Biochemist: Our starting design is a 70-residue minibinder against a thioesterase domain-containing protein from Dothideomycetes.

Target: MPDLHHDLDLPWCRELLSQPGLVDVEETAKTFPDGSVSNSMFHKTLYRNDAIKAHLMFRRPCTEPDSVRSTEECLLMAVGRDVDGMSGRAHGGFNSLILDQMLGACAHNSMPNKIPPATATMTVDYKAPISTPCVVLARAWVTEVTGRKVWLRGILQDGDGKVMASGKALFITARPASL

Starting binder: VEYPLEREGDDVYIHMVIEGAPVVVRLRDGDVIAIEYLRLDEIEDDDDGPVRLSPSIAAQVRAAIAEVRQ

Here is the predicted structure of the unmutated complex.
């Protein structure tokens, strides 16, 4: 039985993390040797204090009918009040930032490229407020791959599966090049 | 070597940022086996095929390869 951070130690989180086929993922906010990807937004701003107080990344089997991959990327996180827009309510931009991170990580994991794919466009639908503090699950999965284009969907949901925000995105992979 | 290197098996990856764009060169035994290049401002490009690097970028890439080969 894995030890959970106390902020993630909820019955629905334990049930989620005990399901079969779950693969732990190393820290998703990656850094690259040339400094081209620092992810300071996460490492310096969000992964501290009362913003994202605890988090776990993992992959699990994807049951979404439009997925073209066998797995989805997941982020379970304990969210505090430091991300509020209105008091007690996560800023809409925070929701979009999390979706962009997860869609990008999913796109990168789904493609053989060394360079992380870049966001070309993203649409976010805000369905319900995220009352802070809380624990939320972010999910992302690939819906189409055509050449360099990776189309994805993602959602932020609570422990009951209620969708708080949803995203659709296009990410573009690096091109092969020649001298 | 001025450029960060990543080693994976028999392959060496040279990571670069040139004119704001990431470039990665994959080498095996000193031979270039792949180059990746990403510019965000070319998102609407209808041609998904390979691209020839500009003379300026190519010169920088060649210099990096030569330094690693030493």

How does it sit?

Structural biologist: Its fourth strand and the following loop form backbone hydrogen bonds along target R175 to S178, while its helix rests against target L179. Binder E36 hydrogen-bonds to the backbone of target K114 and I115, and binder E6 and E8 form salt bridges with that lysine. Every structure and binding change here is computed, not measured. Each binder mutant is made from, and compared with, the best design so far, the incumbent.

Biochemist: Do M16N, D47Q and R62Y damage binding?

Structural biologist: They do; predicted binding suffers. Binder Q47 still hydrogen-bonds to target R175, Y62 still meets target L179, and position 16 stays peripheral. The contacts offer no clear cause.

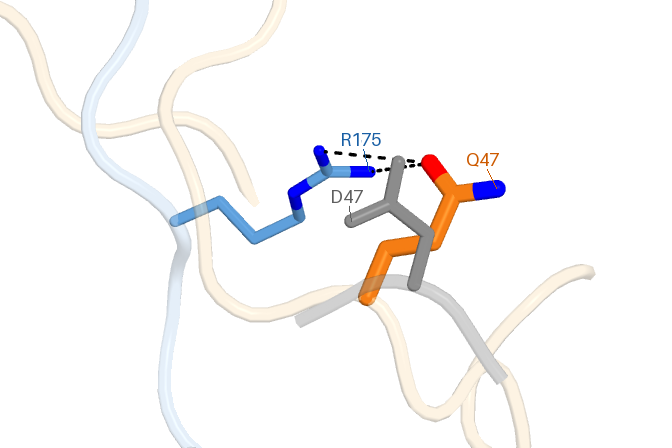
D47Q beside target R175, with the old side chain gray, the new one orange and the target blue. In every panel, a dashed line is a polar contact in that particular model; some don't hold up in repeat predictions, and the text doesn't count them.

Biochemist: What does L53Y do to binding strength?

Structural biologist: Predicted strength falls sharply. Tyrosine keeps leucine's contact with target A177 and reaches L179, but loses the backbone pairing with target S178. The bulky ring probably displaces the binder's loop.

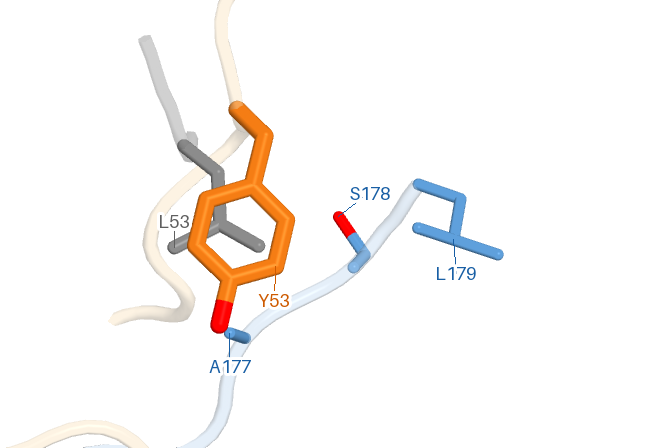
L53Y with target A177, S178 and L179.

Biochemist: How do E6P, I35M, G49P and V51M affect the bound state?

Structural biologist: It is predicted to be destabilised. Both methionines keep their backbone pairing, but P6 loses the salt bridge to target K114, and P49 the hydrogen bond to target R175. Proline's rigidity may suit neither site.

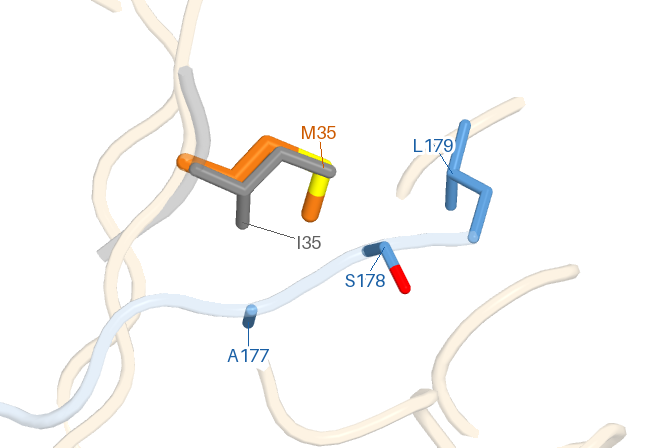
I35M with target A177, S178 and L179.

Biochemist: Are E6Q, D48E and V61L expected to enhance or reduce affinity?

Structural biologist: They are expected to reduce it. Binder E48 only grazes the target, and L61 retains contact with target L179. Neutral Q6 gives up the salt bridge to target K114, a plausible cost.

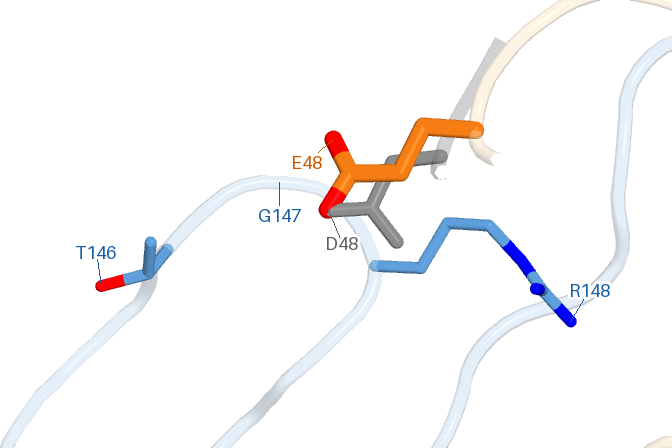
D48E near target T146, G147 and R148.

Biochemist: Following P4R, how does the binder compare with the incumbent?

Structural biologist: It is predicted to bind better and becomes the incumbent. This first-strand position trades target P33 and D34 for F32, whose aromatic ring may suit arginine's long side chain. Binder L38 also gains contact with target A118.

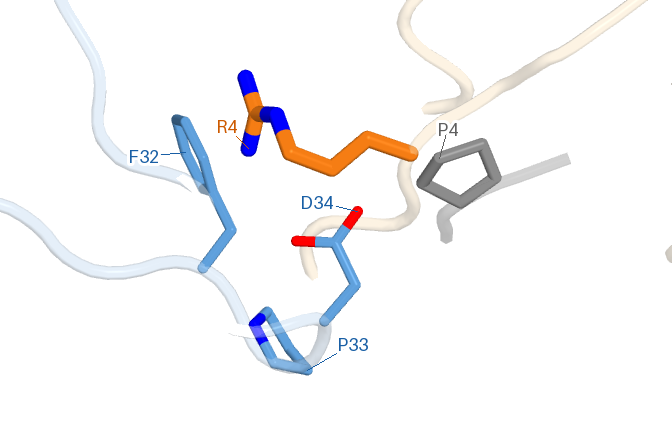
P4R with target F32, P33 and D34.

Biochemist: Do Y13I, V23M and R52K harm binding?

Structural biologist: They do, in the prediction. Binder K52 settles against target L179 and position 23 remains marginal, but I13 largely loses tyrosine's contact with target K114. An aromatic face may support that lysine better.

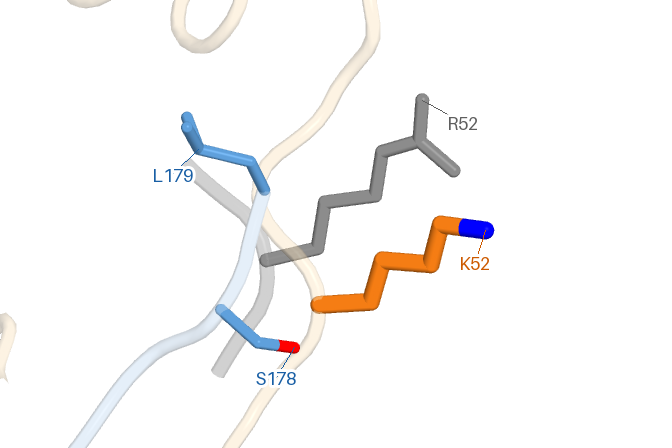
R52K beside target S178 and L179.

Biochemist: What is the impact of I43V, E44H and D48N on binding strength?

Structural biologist: Predicted strength increases, and all three loop mutations carry forward. V43 keeps contact with target A120 and I172. Unlike the glutamate, H44 lies against target A120 and hydrogen-bonds to its backbone, while N48 engages target R148 more fully. Either gain could be responsible.

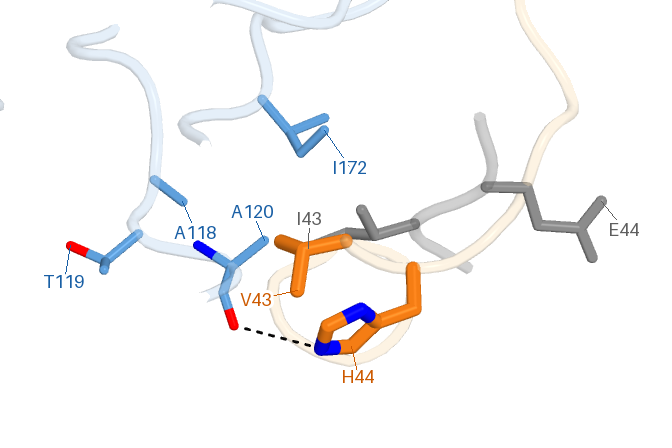
I43V and E44H with target A118, T119, A120 and I172.

Biochemist: How would you characterise the bound state after Y3F, E8Q, R52Q and L53I?

Structural biologist: As modelled, it is destabilised. Binder position 3 stays off the interface, and 52 and 53 keep their contacts. Q8 exchanges a salt bridge with target K114 for a hydrogen bond, so the lost charge may matter.

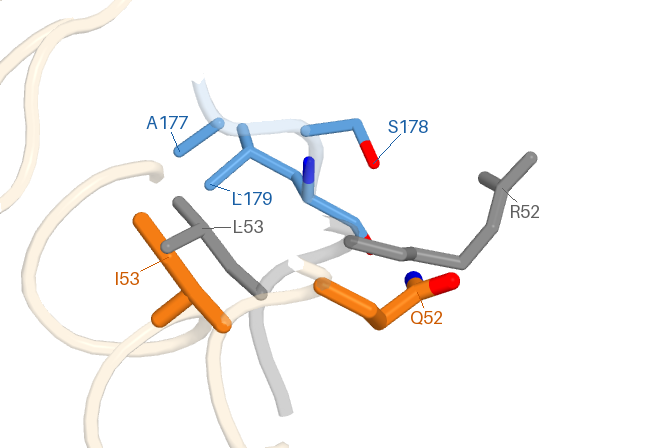
L53I and R52Q with target A177, S178 and L179.

Biochemist: Should H15E enhance or reduce affinity?

Structural biologist: It is expected to do neither, so the incumbent stays. The second-strand histidine has no steady partner, whereas glutamate forms a salt bridge with target K30. The cost of shedding water may offset that attraction.

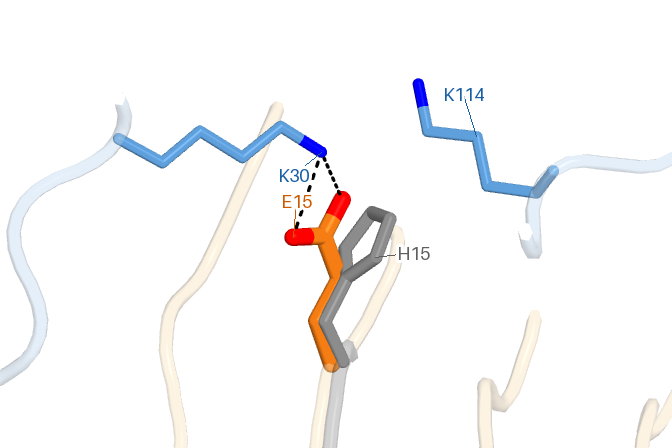
H15E with target K30 and K114.

Biochemist: How does L53V compare with the incumbent?

Structural biologist: It is predicted to bind worse. Valine keeps the backbone pairing with target S178 but shifts its packing from target A177 to L179, and binder E42 loses its salt bridge to target R175. Leucine's shape seems to fit better than either valine's or tyrosine's.

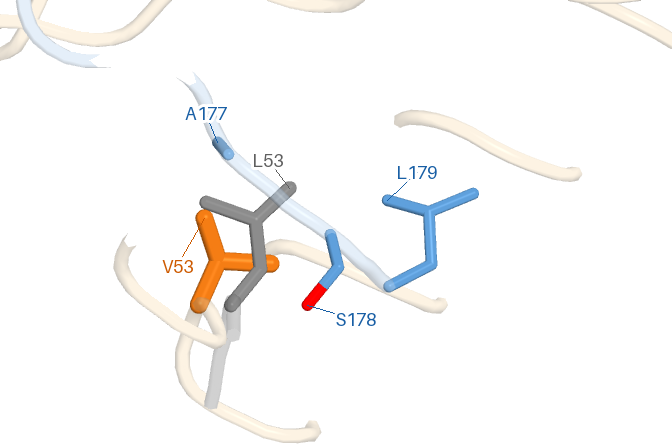
L53V with target A177, S178 and L179.

Biochemist: Assess whether E2L, E6L and L53A damage binding.

Structural biologist: They do; predicted binding suffers badly. L2 gains packing against target D34, but L6 cannot form the salt bridge to target K114, and A53 no longer reaches target A177. Those losses may add up.

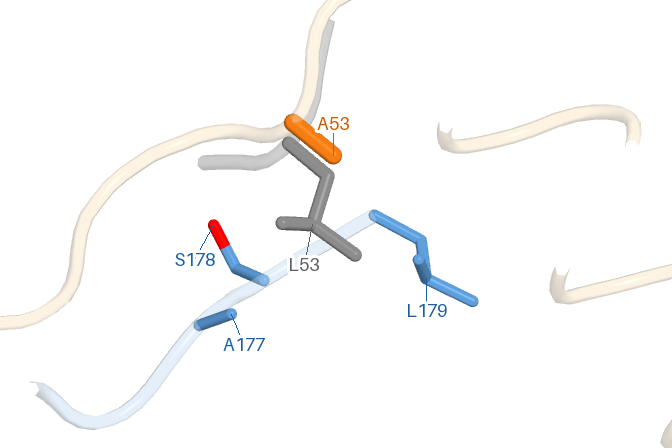
L53A with target A177, S178 and L179.

Biochemist: How do P22M, V24L, N48W and V61L change binding strength?

Structural biologist: Computed strength decreases. All four keep their partners, with L24 adding target K114 and W48 adding target K149. Binder E36 loses a hydrogen bond to target N113, but the contacts give no firm explanation.

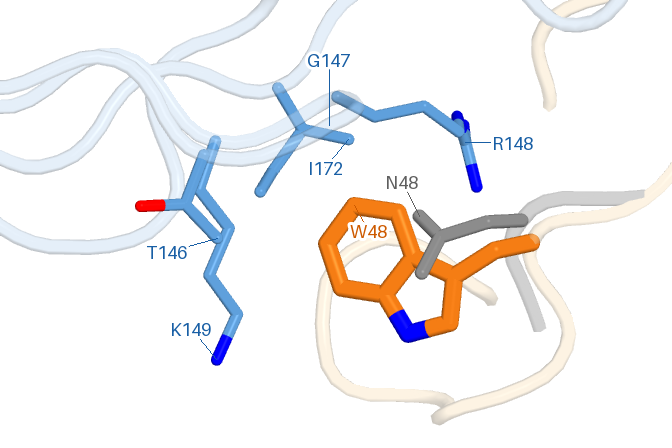
N48W near target R148, K149 and I172.

Biochemist: What happens to the bound state with E2F, H44F, A58G and V61I?

Structural biologist: It is predicted to be less stable. F2 finds no steady partner, and I61 stays against target L179. Phenylalanine cannot reproduce histidine's hydrogen bond to target A120, and glycine may loosen the binder's helix.

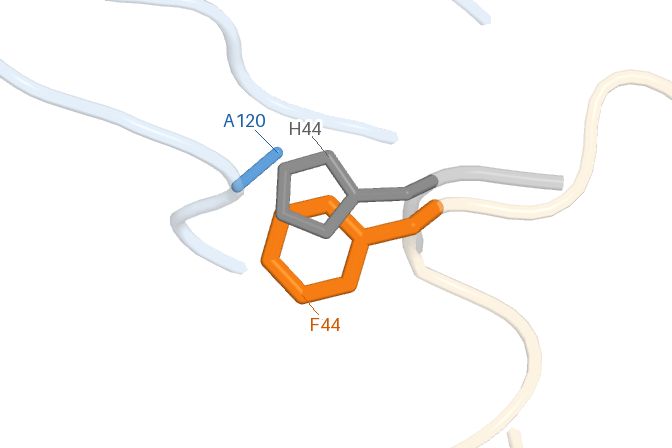
H44F beside target A120.

Biochemist: Are E2R, Y13W, P22Q and L40I affinity-enhancing or affinity-reducing?

Structural biologist: They are expected to be enhancing, and this mutant becomes the incumbent. R2 forms a salt bridge with target D34, replacing a like charge. W13 keeps an aromatic face on target K114, Q22 stays against target I115, and I40 only brushes target A118. The charge reversal is a plausible cause, though it is not isolated.

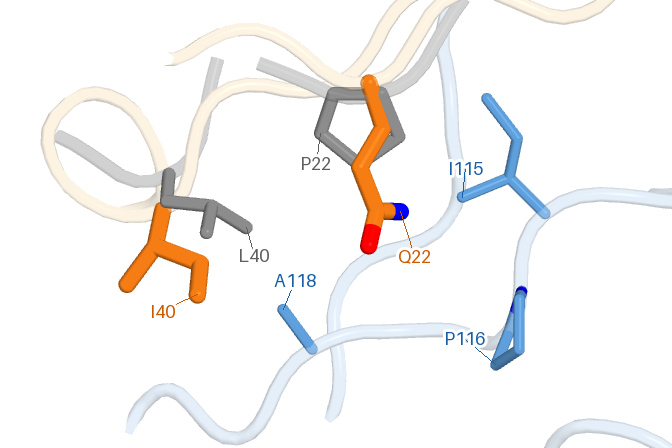
P22Q and L40I with target I115, P116 and A118.

Biochemist: Following E6D, I35E, E36F and Y37Q, how does the binder compare?

Structural biologist: It is predicted to bind far worse. The fourth strand appears to slip by one residue: binder A34 now pairs with target A177, F36 pairs with target R175, and E35 takes over the bonds to target K114 and I115. That suggests this site favours glutamate. The shorter D6 also loses its salt bridge.

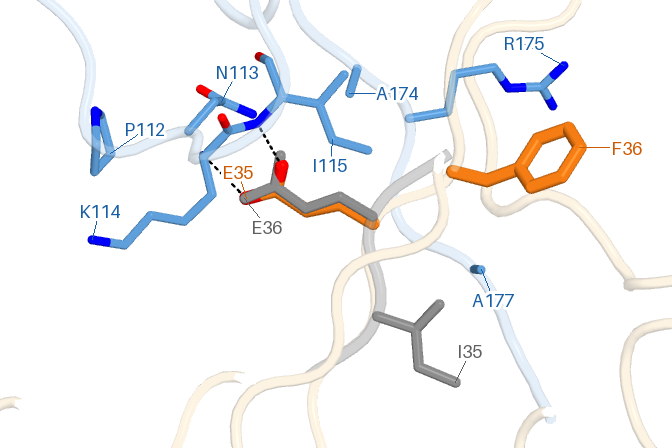
I35E and E36F with target N113, K114, I115, R175 and A177.

Biochemist: Do V23F, I35V, E36D and I65A impair binding?

Structural biologist: They do; modelled binding weakens. D36 hydrogen-bonds to target N113 instead of the K114 and I115 backbone, probably for lack of reach. V35 and A65 lose touch with target L179, while F23 stays marginal.

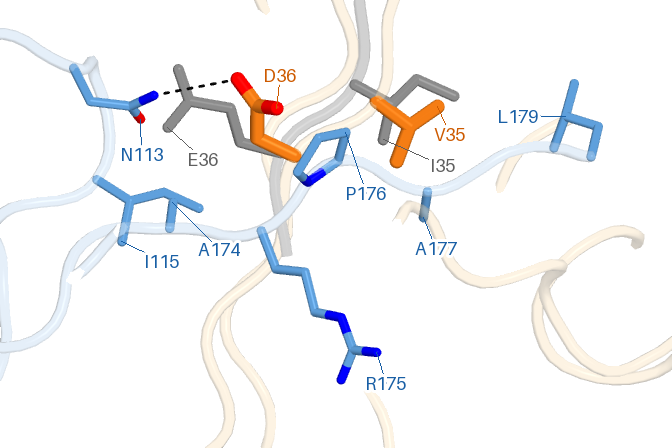
E36D and I35V with target N113, I115, A177 and L179.

Biochemist: Identify the impact of R4H, Y37H, V43Y and R62Y on binding strength.

Structural biologist: Predicted strength decreases. H4 keeps target F32 but loses K30, and the other three retain their partners. Binder H44 comes away from target A120, perhaps crowded by the neighbouring tyrosine.

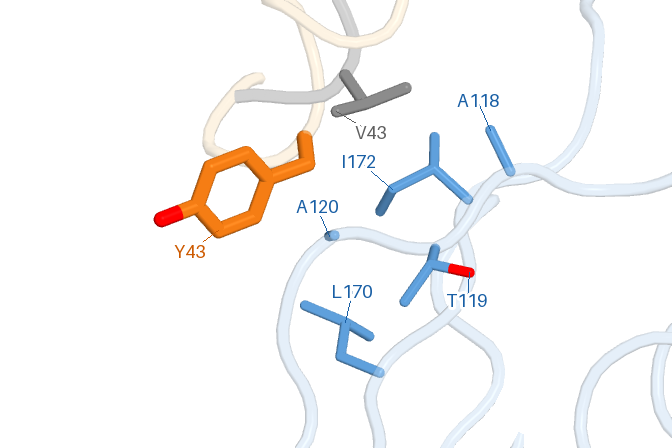
V43Y with target A120, L170 and I172.

Biochemist: How would you characterise the effect of E6A, E36I, L38S and R52L on the bound state?

Structural biologist: It is strongly destabilised in the prediction. S38 keeps its partners, but I36 cannot hydrogen-bond to the backbone of target K114 and I115. A6 loses its salt bridge, and L52 its hydrogen bond to target L179. These polar losses probably act together.

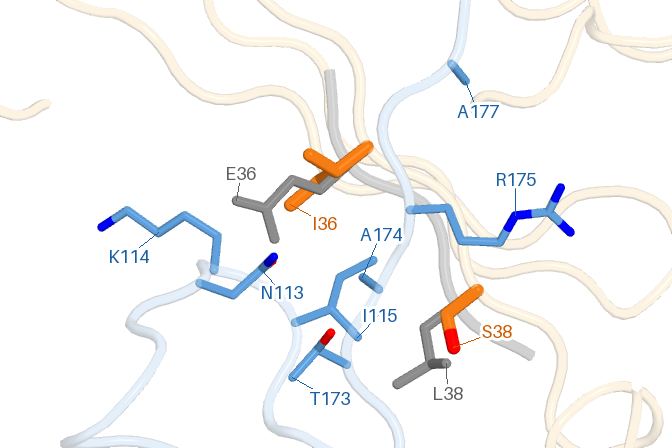
E36I and L38S with target N113, K114, I115 and A174.

Biochemist: Which design is best overall?

Structural biologist: The one carrying E2R, P4R, Y13W, P22Q, L40I, I43V, E44H and D48N. It is predicted to bind far better than the start, with a confidently modelled interface.

Final binder: VRYRLEREGDDVWIHMVIEGAQVVVRLRDGDVIAIEYLRIDEVHDDDNGPVRLSPSIAAQVRAAIAEVRQ

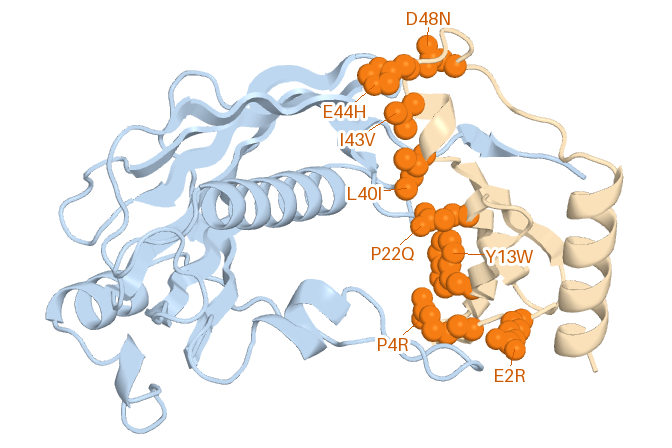
The final complex, with the target pale blue, the binder pale orange and side chains that differ from the start as orange spheres.

Biochemist: What does this target want from a binder?

Structural biologist: The predictions favour backbone pairing from binder positions 35, 37, 51 and 53 to target R175 through S178, with leucine at 53. Around target K114 and I115, they favour glutamates at binder 6, 8 and 36 and an aromatic residue at 13. They also favour arginines at binder 2 and 4, facing target D34 and F32, and a compact hydrophobic residue at 43 beside a hydrogen-bonding histidine at 44, both against target A120.

Single mutations support the preferences at 4 and 53; the rest are inferred from combinations. The predictions argue against enlarging or shrinking binder L53, shortening E36 or making it hydrophobic, and removing the acids that reach target K114.